The starting design was a 94-residue helical minibinder, modelled against a STAS-like domain-containing protein from Bacillales. The structures described here were computed, and every change in binding is a prediction rather than a measurement.

Target sequence: MVITVSVLDYVDSCYSNDDGAVVFEIIDSLLNKKNKVIVSFEGINSITSSFTNTAFVELIKKYDMDFVKQNLSFVKSNKAINQMIKSRFDFFSNNLQCV

Starting binder sequence: ERERLTAEERRAFIRAFRRFVRAVARSGKNSPRFLRRFPRYYRSIMAILPDHPEFRRSFDAIYESVKKRKRSSKEERREARRLAARLVALVLLQ

Here is the predicted structure of the unmutated complex.
């Protein structure tokens, strides 16, 4: 199935590692049950690197980049949000020697 | 019981569970008050959702942790968030 997760349903903002951890756990639970996930940023103007790393880069560490790109997408974002996600994904990809 | 929740019922469940998570985070300041109110938190959440043994065990684990004061407020908040995430995923997949 394809399941939409609206971030403001579950967290008040996208600032802290704790905010990211909530979003990570929800997405992880859905991916483990073989669902595709759409993350909606409706009502959110910006996200931090702390949130982005914890919510999304940790998924890449668990599932790899190709799986995440095929099974996770983002809607209702803006240029700043898209750039933050891209920046953290690119940073992680450039530093893959993480063992 | 009910096989699917409406969008409004899902939102009501999420709000009730976020209220519970906040109460757990504050329990370190007043654990007797939290412990007295715990059955009400449990019932308000589970009235919307079919009863599952693993959810009861998770709620009971949080209750006992607060009662015994074994964890810091941050650790209790983290455990409550993990429970919340599992319940939300279950609701979204109904």

The binder met the target with helices 1 and 4. On helix 1, I14 lay against target D9 and Y10. R18 hydrogen-bonded to the backbone of target L8 and D9, rested on Y10 and formed a salt bridge with D12. Helix 4 ran along a target helix, with binder R81 and R82 forming salt bridges to target D18 and E25, respectively. Binder A85, V88, A89, L92 and L93 then covered a largely nonpolar stretch that included target Y10, I26, L30 and I3. Each variant was made from the incumbent, the best design up to that point, and compared with it. All edits were to the binder.

The consequence of R18->W with A85->K was much weaker predicted binding. The variant could not be placed reliably on the target, so any explanation rests on the old contacts. Tryptophan could not replace the arginine's salt bridge to target D12, and lysine put a long, charged chain where a methyl group had met target E25 and I26. Either could have been responsible, and neither was kept.

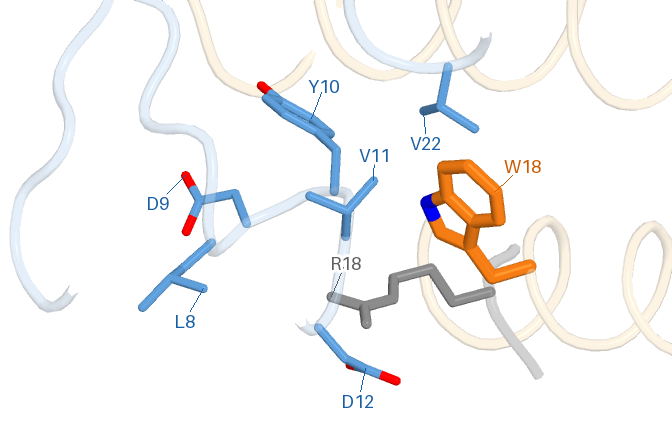
R18->W near target L8, D9, Y10 and D12, overlaid on the incumbent's pose, with the old side chain gray, the new one orange and target residues blue. These views use one predicted model apiece and draw its polar contacts as dashes; the description keeps to bonds found in a majority of the models.

In silico, R82->Q with A85->K lowered affinity sharply, and the starting design remained the incumbent. No dependable binding mode emerged. Glutamine removed the charge that had paired with target E25. Lysine at 85 might in principle have paired with that glutamate instead, but the result suggested too little room for it beside target I26.

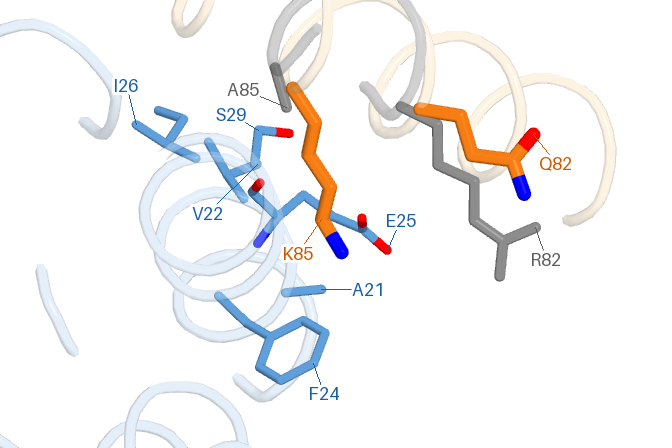
A85->K and R82->Q near target E25, I26 and S29, overlaid on the incumbent's pose.

The next variant carried V88->P and L92->F. Relative to the incumbent, its predicted affinity was lowered, and it was dropped with its placement unresolved. The valine had rested on target Y10 and I26, and the leucine on target I3. Proline lacks the amide hydrogen needed within a helix and may have distorted helix 4, while the rigid phenyl ring may have fitted poorly against I3.

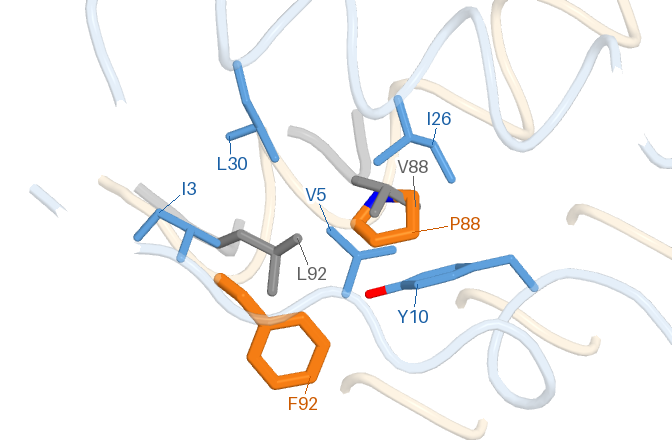
V88->P and L92->F near target I3, Y10, I26 and L30, overlaid on the incumbent's pose.

Predicted affinity following R77->T, L92->A and L93->H turned out far lower, and all three edits were discarded. Binder R77 had only grazed target D18, whereas both leucines had contacted target I3, with L93 also reaching L30 and K33. Losing both may have stripped too much nonpolar surface from this end of the interface, although the modelled complex was too uncertain to show it.

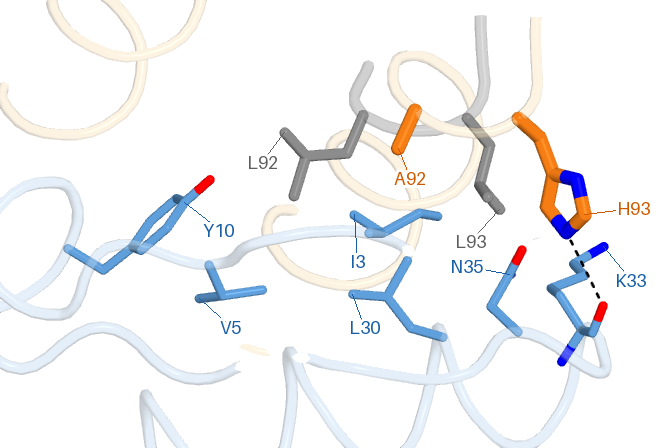
L93->H and L92->A near target I3, L30 and K33.

R18->I, V88->I and L92->V together were expected to lower affinity greatly, and the incumbent stood. Isoleucine at 18 could supply neither the arginine's hydrogen bonds nor its salt bridge. The other edits looked conservative, but one added bulk against target Y10 and I26 and the other shortened the reach toward target I3. The new contacts could not be established.

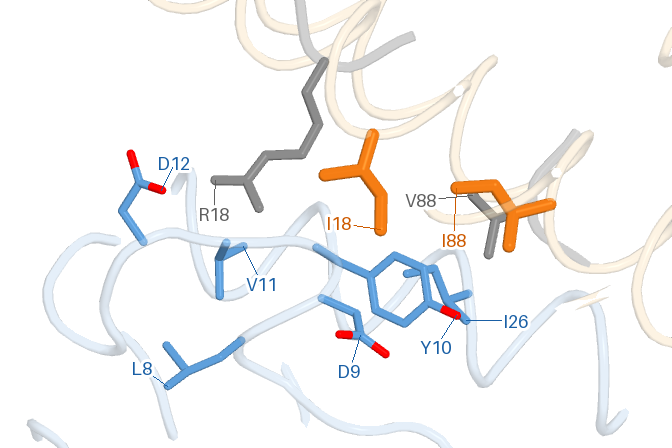
R18->I and V88->I near target D9, Y10, D12 and I26.

R81->D alone resulted in weaker predicted binding and was not kept. The arginine had lain over target V22 and paired with target D18. Although the variant's position was uncertain, the loss could be assigned to this one edit. A short acidic side chain would cover less of V22 and would probably be repelled by target D18 and D19.

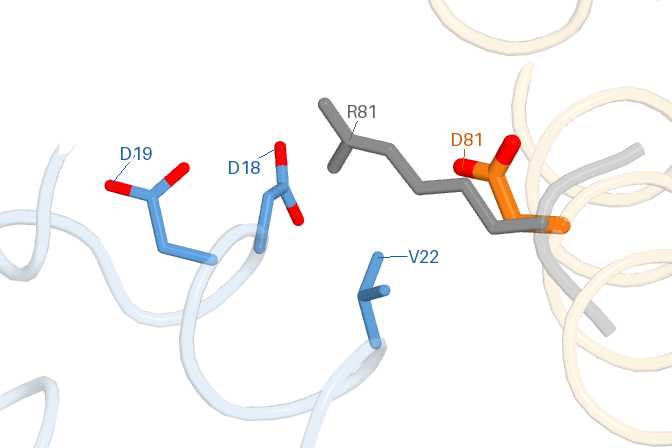
R81->D near target D18, D19 and V22.

In the model, I14->M, R18->F and V88->L reduced affinity severely, leaving no well-defined complex and no change of incumbent. All three original residues had touched target Y10. The replacements offered ample nonpolar surface, but phenylalanine had no way to engage target D12 or donate side-chain hydrogen bonds to the nearby backbone. Leucine at 88 may also have crowded the tyrosine.

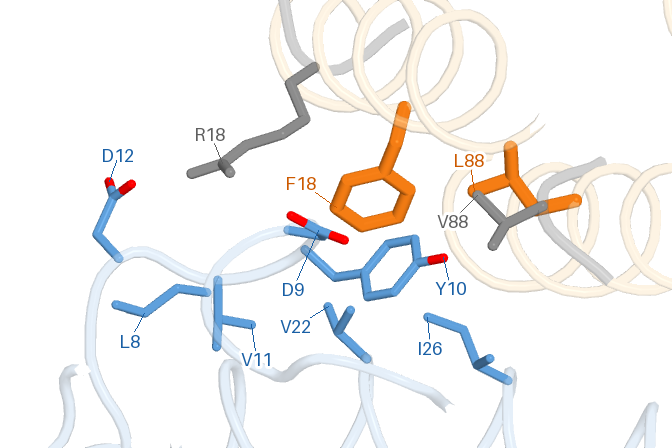
R18->F and V88->L near target Y10, D12 and I26.

Another variant combined R81->I and A85->I. Its computed affinity fell far below the incumbent's, and it was set aside. Isoleucine at 81 gave up the positive charge facing target D18. At 85, a branched side chain may have held helix 4 away from target E25 and I26. With no trustworthy structure, these remained inferences.

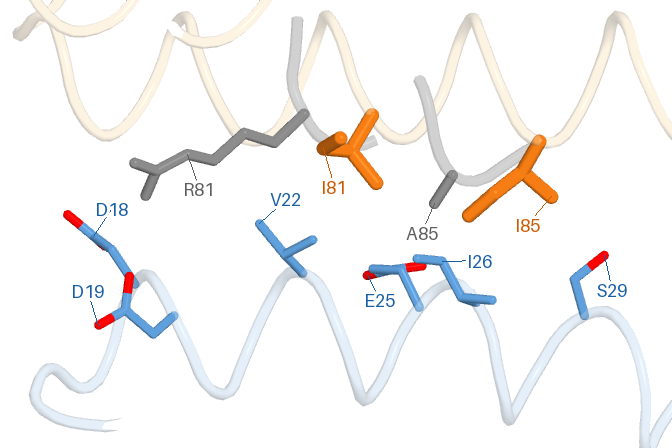
A85->I and R81->I near target D18, V22, E25 and I26.

Modelled affinity after I14->L, R86->A and A89->P came out lower, so none was carried forward. Position 14 kept its nonpolar character beside target D9 and Y10, and R86 had only brushed target S29. Proline was a plausible cause, since it would disturb helix 4 where A89 had sat against target S29 and L30. The edits were not separated, however, and the binding geometry was unclear.

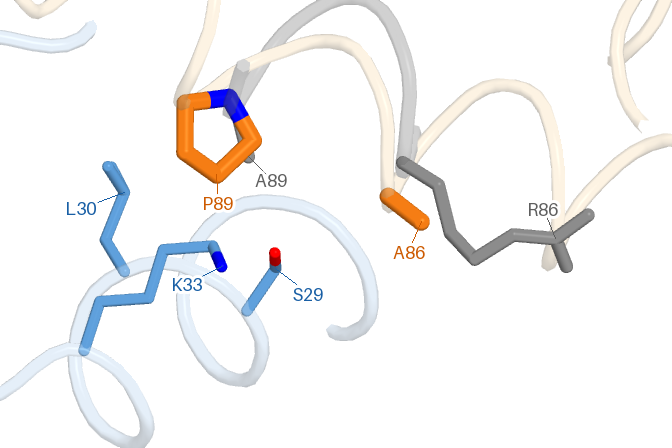
A89->P and R86->A near target S29, L30 and K33.

R18->I with R81->H was expected to lower affinity, and the incumbent was retained. The pair removed the arginines facing target D12 and D18, one from each binding helix. Histidine is shorter than arginine and mostly neutral at physiological pH, so it was probably a poor substitute beside an acidic surface. The prediction did not settle on an orientation.

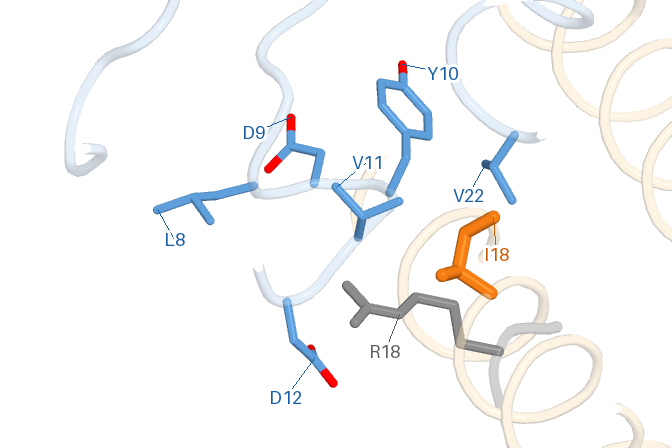
R18->I near target L8, D9, Y10 and D12.

The consequence of R82->K, A85->H and V88->M was a large loss of predicted binding, and the variant was rejected. Lysine preserved the charge facing target E25. Histidine and methionine, however, enlarged two residues one helical turn apart that had both contacted target I26. Crowding was a reasonable explanation, though no reliable complex was available to confirm it.

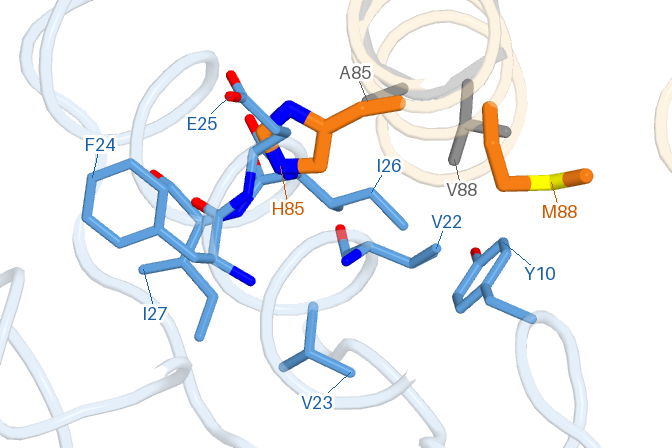
A85->H and V88->M near target Y10, E25 and I26, overlaid on the incumbent's pose.

In silico, A89->L, L92->V and L93->F lowered affinity and were not adopted. All three positions stayed nonpolar, but their shapes changed, with more bulk facing target S29 and L30 and a shorter side chain at 92 facing target I3. The variant docked only tentatively. Nonpolar character alone was apparently not enough for this patch.

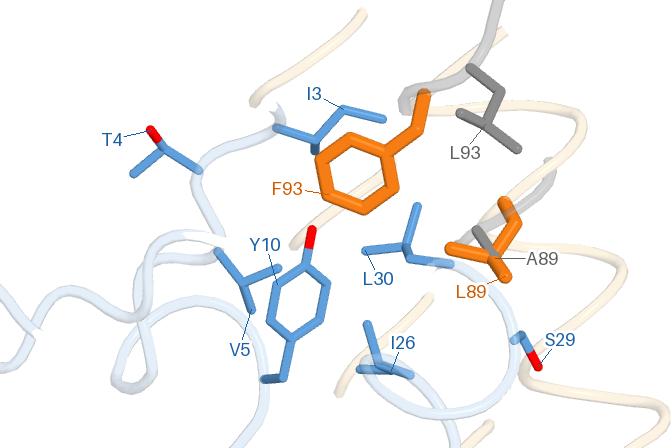
L93->F and A89->L near target I3, S29 and L30.

R18->I, A85->F and L92->F were next combined. Predicted affinity was greatly lowered, and the incumbent was unchanged. The variant lost the polar contacts with the target loop around D12 while adding aromatic rings opposite target I26 and I3. A ring in place of the alanine seemed especially hard to accommodate, but the fit could not be modelled with confidence.

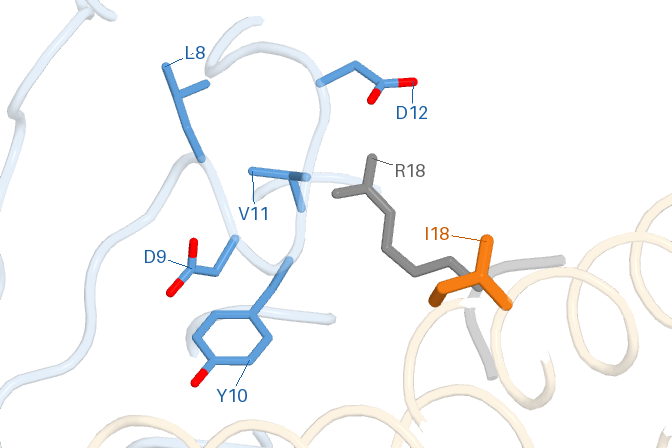
R18->I near target L8, D9, Y10 and D12, overlaid on the incumbent's pose.

Computed affinity following E8->A, R81->D and A85->S turned out much lower, and the variant, again without a secure placement, was discarded. Binder E8 had made no lasting contact with the target. R81->D had already been unfavorable alone, and the steeper fall here suggested a further cost from the other edits. Serine is small, but its hydroxyl may have been poorly suited to lying against target I26.

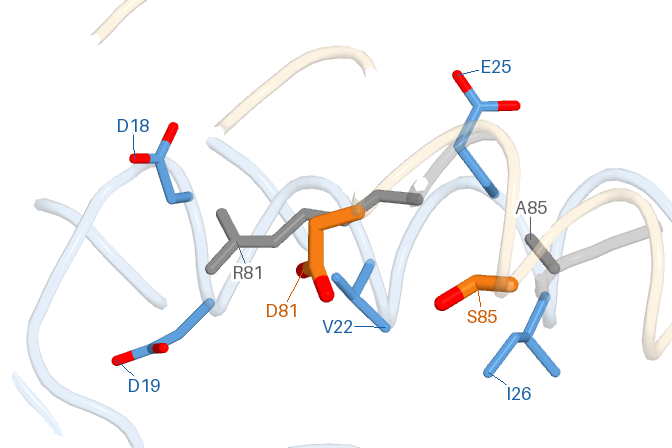
A85->S and R81->D near target D18, E25 and I26, overlaid on the incumbent's pose.

R86->K with L93->S was expected to raise affinity, and this variant became the incumbent. Lysine skimmed target S29, as the arginine had. In the loop just beyond helix 4, the leucine's packing on target I3, L30 and K33 gave way to light contacts between the serine and target M1, I3, L30 and N35. The salt bridge from binder R81 to target D18 was also lost. These contacts did not explain the gain, but they indicated that position 93 did not require a large nonpolar residue.

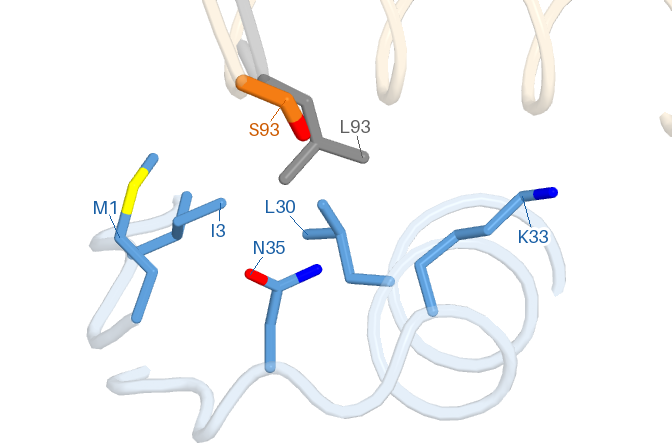
L93->S near target M1, I3, L30, K33 and N35.

R18->Q with R82->N led to weaker predicted binding and was not retained. In the incumbent, R18 hydrogen-bonded to the backbone of target L8, lay against D9 and Y10 and paired with D12. Glutamine kept only the contact with Y10. Asparagine at 82 still rested on target E25, where the incumbent's arginine no longer formed a salt bridge. The visible losses therefore pointed to position 18, although the edits were not tested separately.

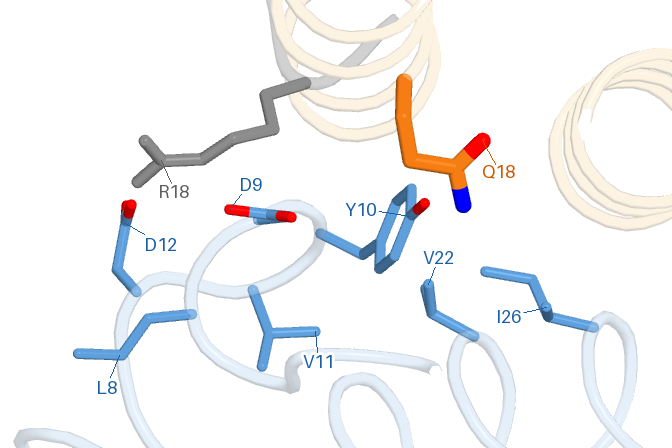
R18->Q near target L8, D9, Y10 and D12.

In the model, V88->A alone raised affinity, and it was carried forward. Alanine kept the valine's contacts with target Y10 and I26, and binder L92 gained a contact with Y10. The smaller residue, which also favors helix formation, may have let helix 4 settle more snugly. That reading agreed with the poorer predictions for variants carrying isoleucine, leucine or methionine here.

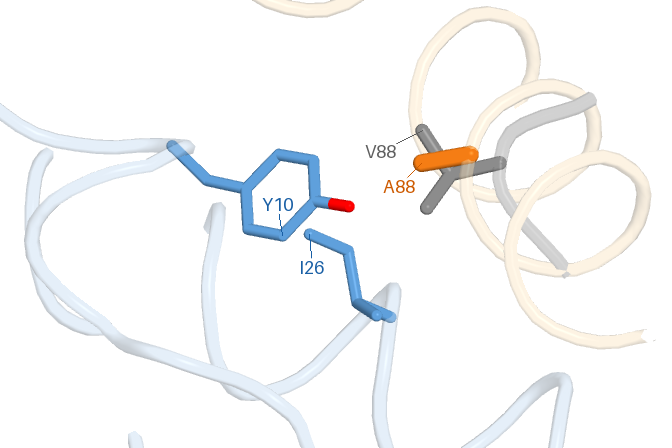
V88->A near target Y10 and I26.

A further variant carried V21->R, A25->K and K86->E. Relative to the incumbent, its predicted affinity was raised, and it took the incumbent's place. On helix 1, the valine had made only marginal contact with target V22. The arginine lay against target V11 and V22 and formed salt bridges with target D18 and D19. Binder K25 lightly touched target D18, and E86 stayed at the edge of target S29. Binder R18 gained a hydrogen bond to the backbone of target V11 and lost its contact with Y10. The new arginine was the likeliest source of the gain, though no variant isolated it.

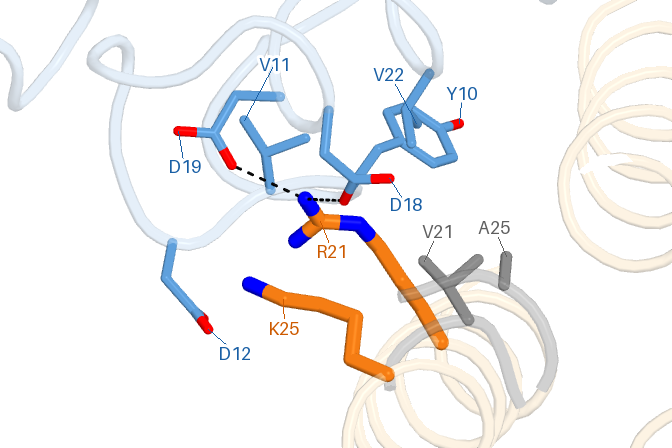
V21->R and A25->K near target V11, D18, D19 and V22.

Predicted affinity following S65->K turned out lower, and the edit was not kept. Neither residue at this position on helix 3 made steady contact with the target. Even so, binder R22 lost a salt bridge to target D12, and binder A88 lost its contact with target Y10. The effect was presumably indirect, perhaps a shift among the binder's helices, but the contacts did not reveal how it arose.

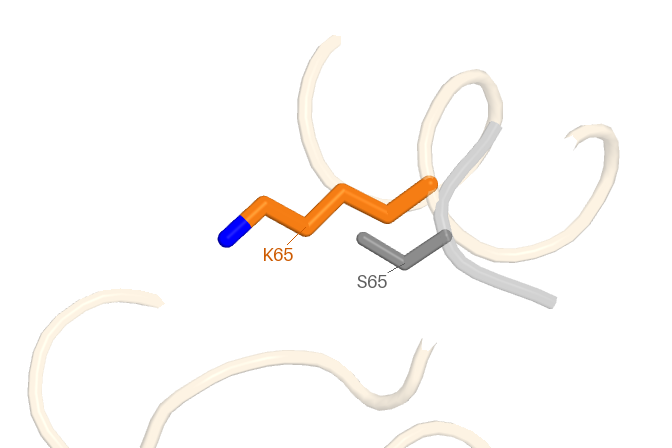
S65->K, with no target residue close enough to be drawn.

The best design overall thus carried V21->R, A25->K, R86->E (by way of lysine), V88->A and L93->S. It was predicted to bind far better than the starting design, and its interface was modelled with confidence.

Final binder sequence: ERERLTAEERRAFIRAFRRFRRAVKRSGKNSPRFLRRFPRYYRSIMAILPDHPEFRRSFDAIYESVKKRKRSSKEERREARRLAAELAALVLSQ

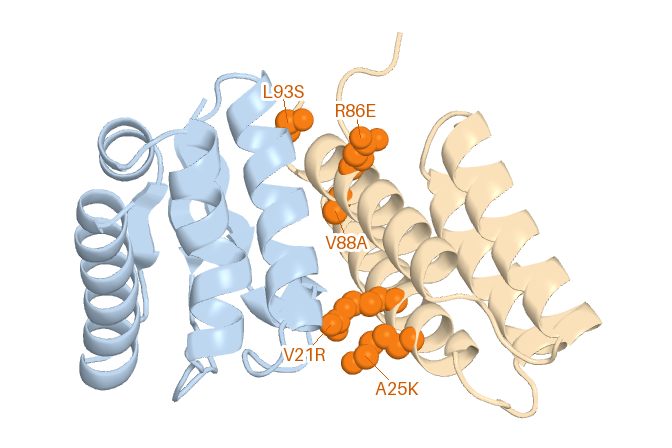
The final complex, with the target pale blue, the binder pale orange and side chains that differ from the start shown as orange spheres.

Taken together, the predictions favored positive charge opposite the target's acidic residues, chiefly as arginine. In the final design, binder R18 bonded to the backbone of target L8 and V11 and, with binder R22, paired with target D12. Binder R21 bridged target D18 and D19, and binder R81 again paired with D18. Every variant that replaced R18 or R81 fared worse, although only the charge reversal at 81 was tested alone.

Along helix 4, the predictions favored small nonpolar side chains, with alanine at 85, 88 and 89 against target E25, I26, Y10, S29 and L30. Binder L92 covered target I3, Y10 and L30, while binder F17 met target Y10 and V22. Support for alanine was most direct at 88, since edits at 85, 89 and 92 always came with others. Positions 86 and 93 accepted polar residues. The changes to avoid, on this computed evidence, were added bulk or proline on the alanine face, acid at 81 and loss of the arginine at 18. The lysine at 65 showed that even an edit away from the interface could cost predicted affinity.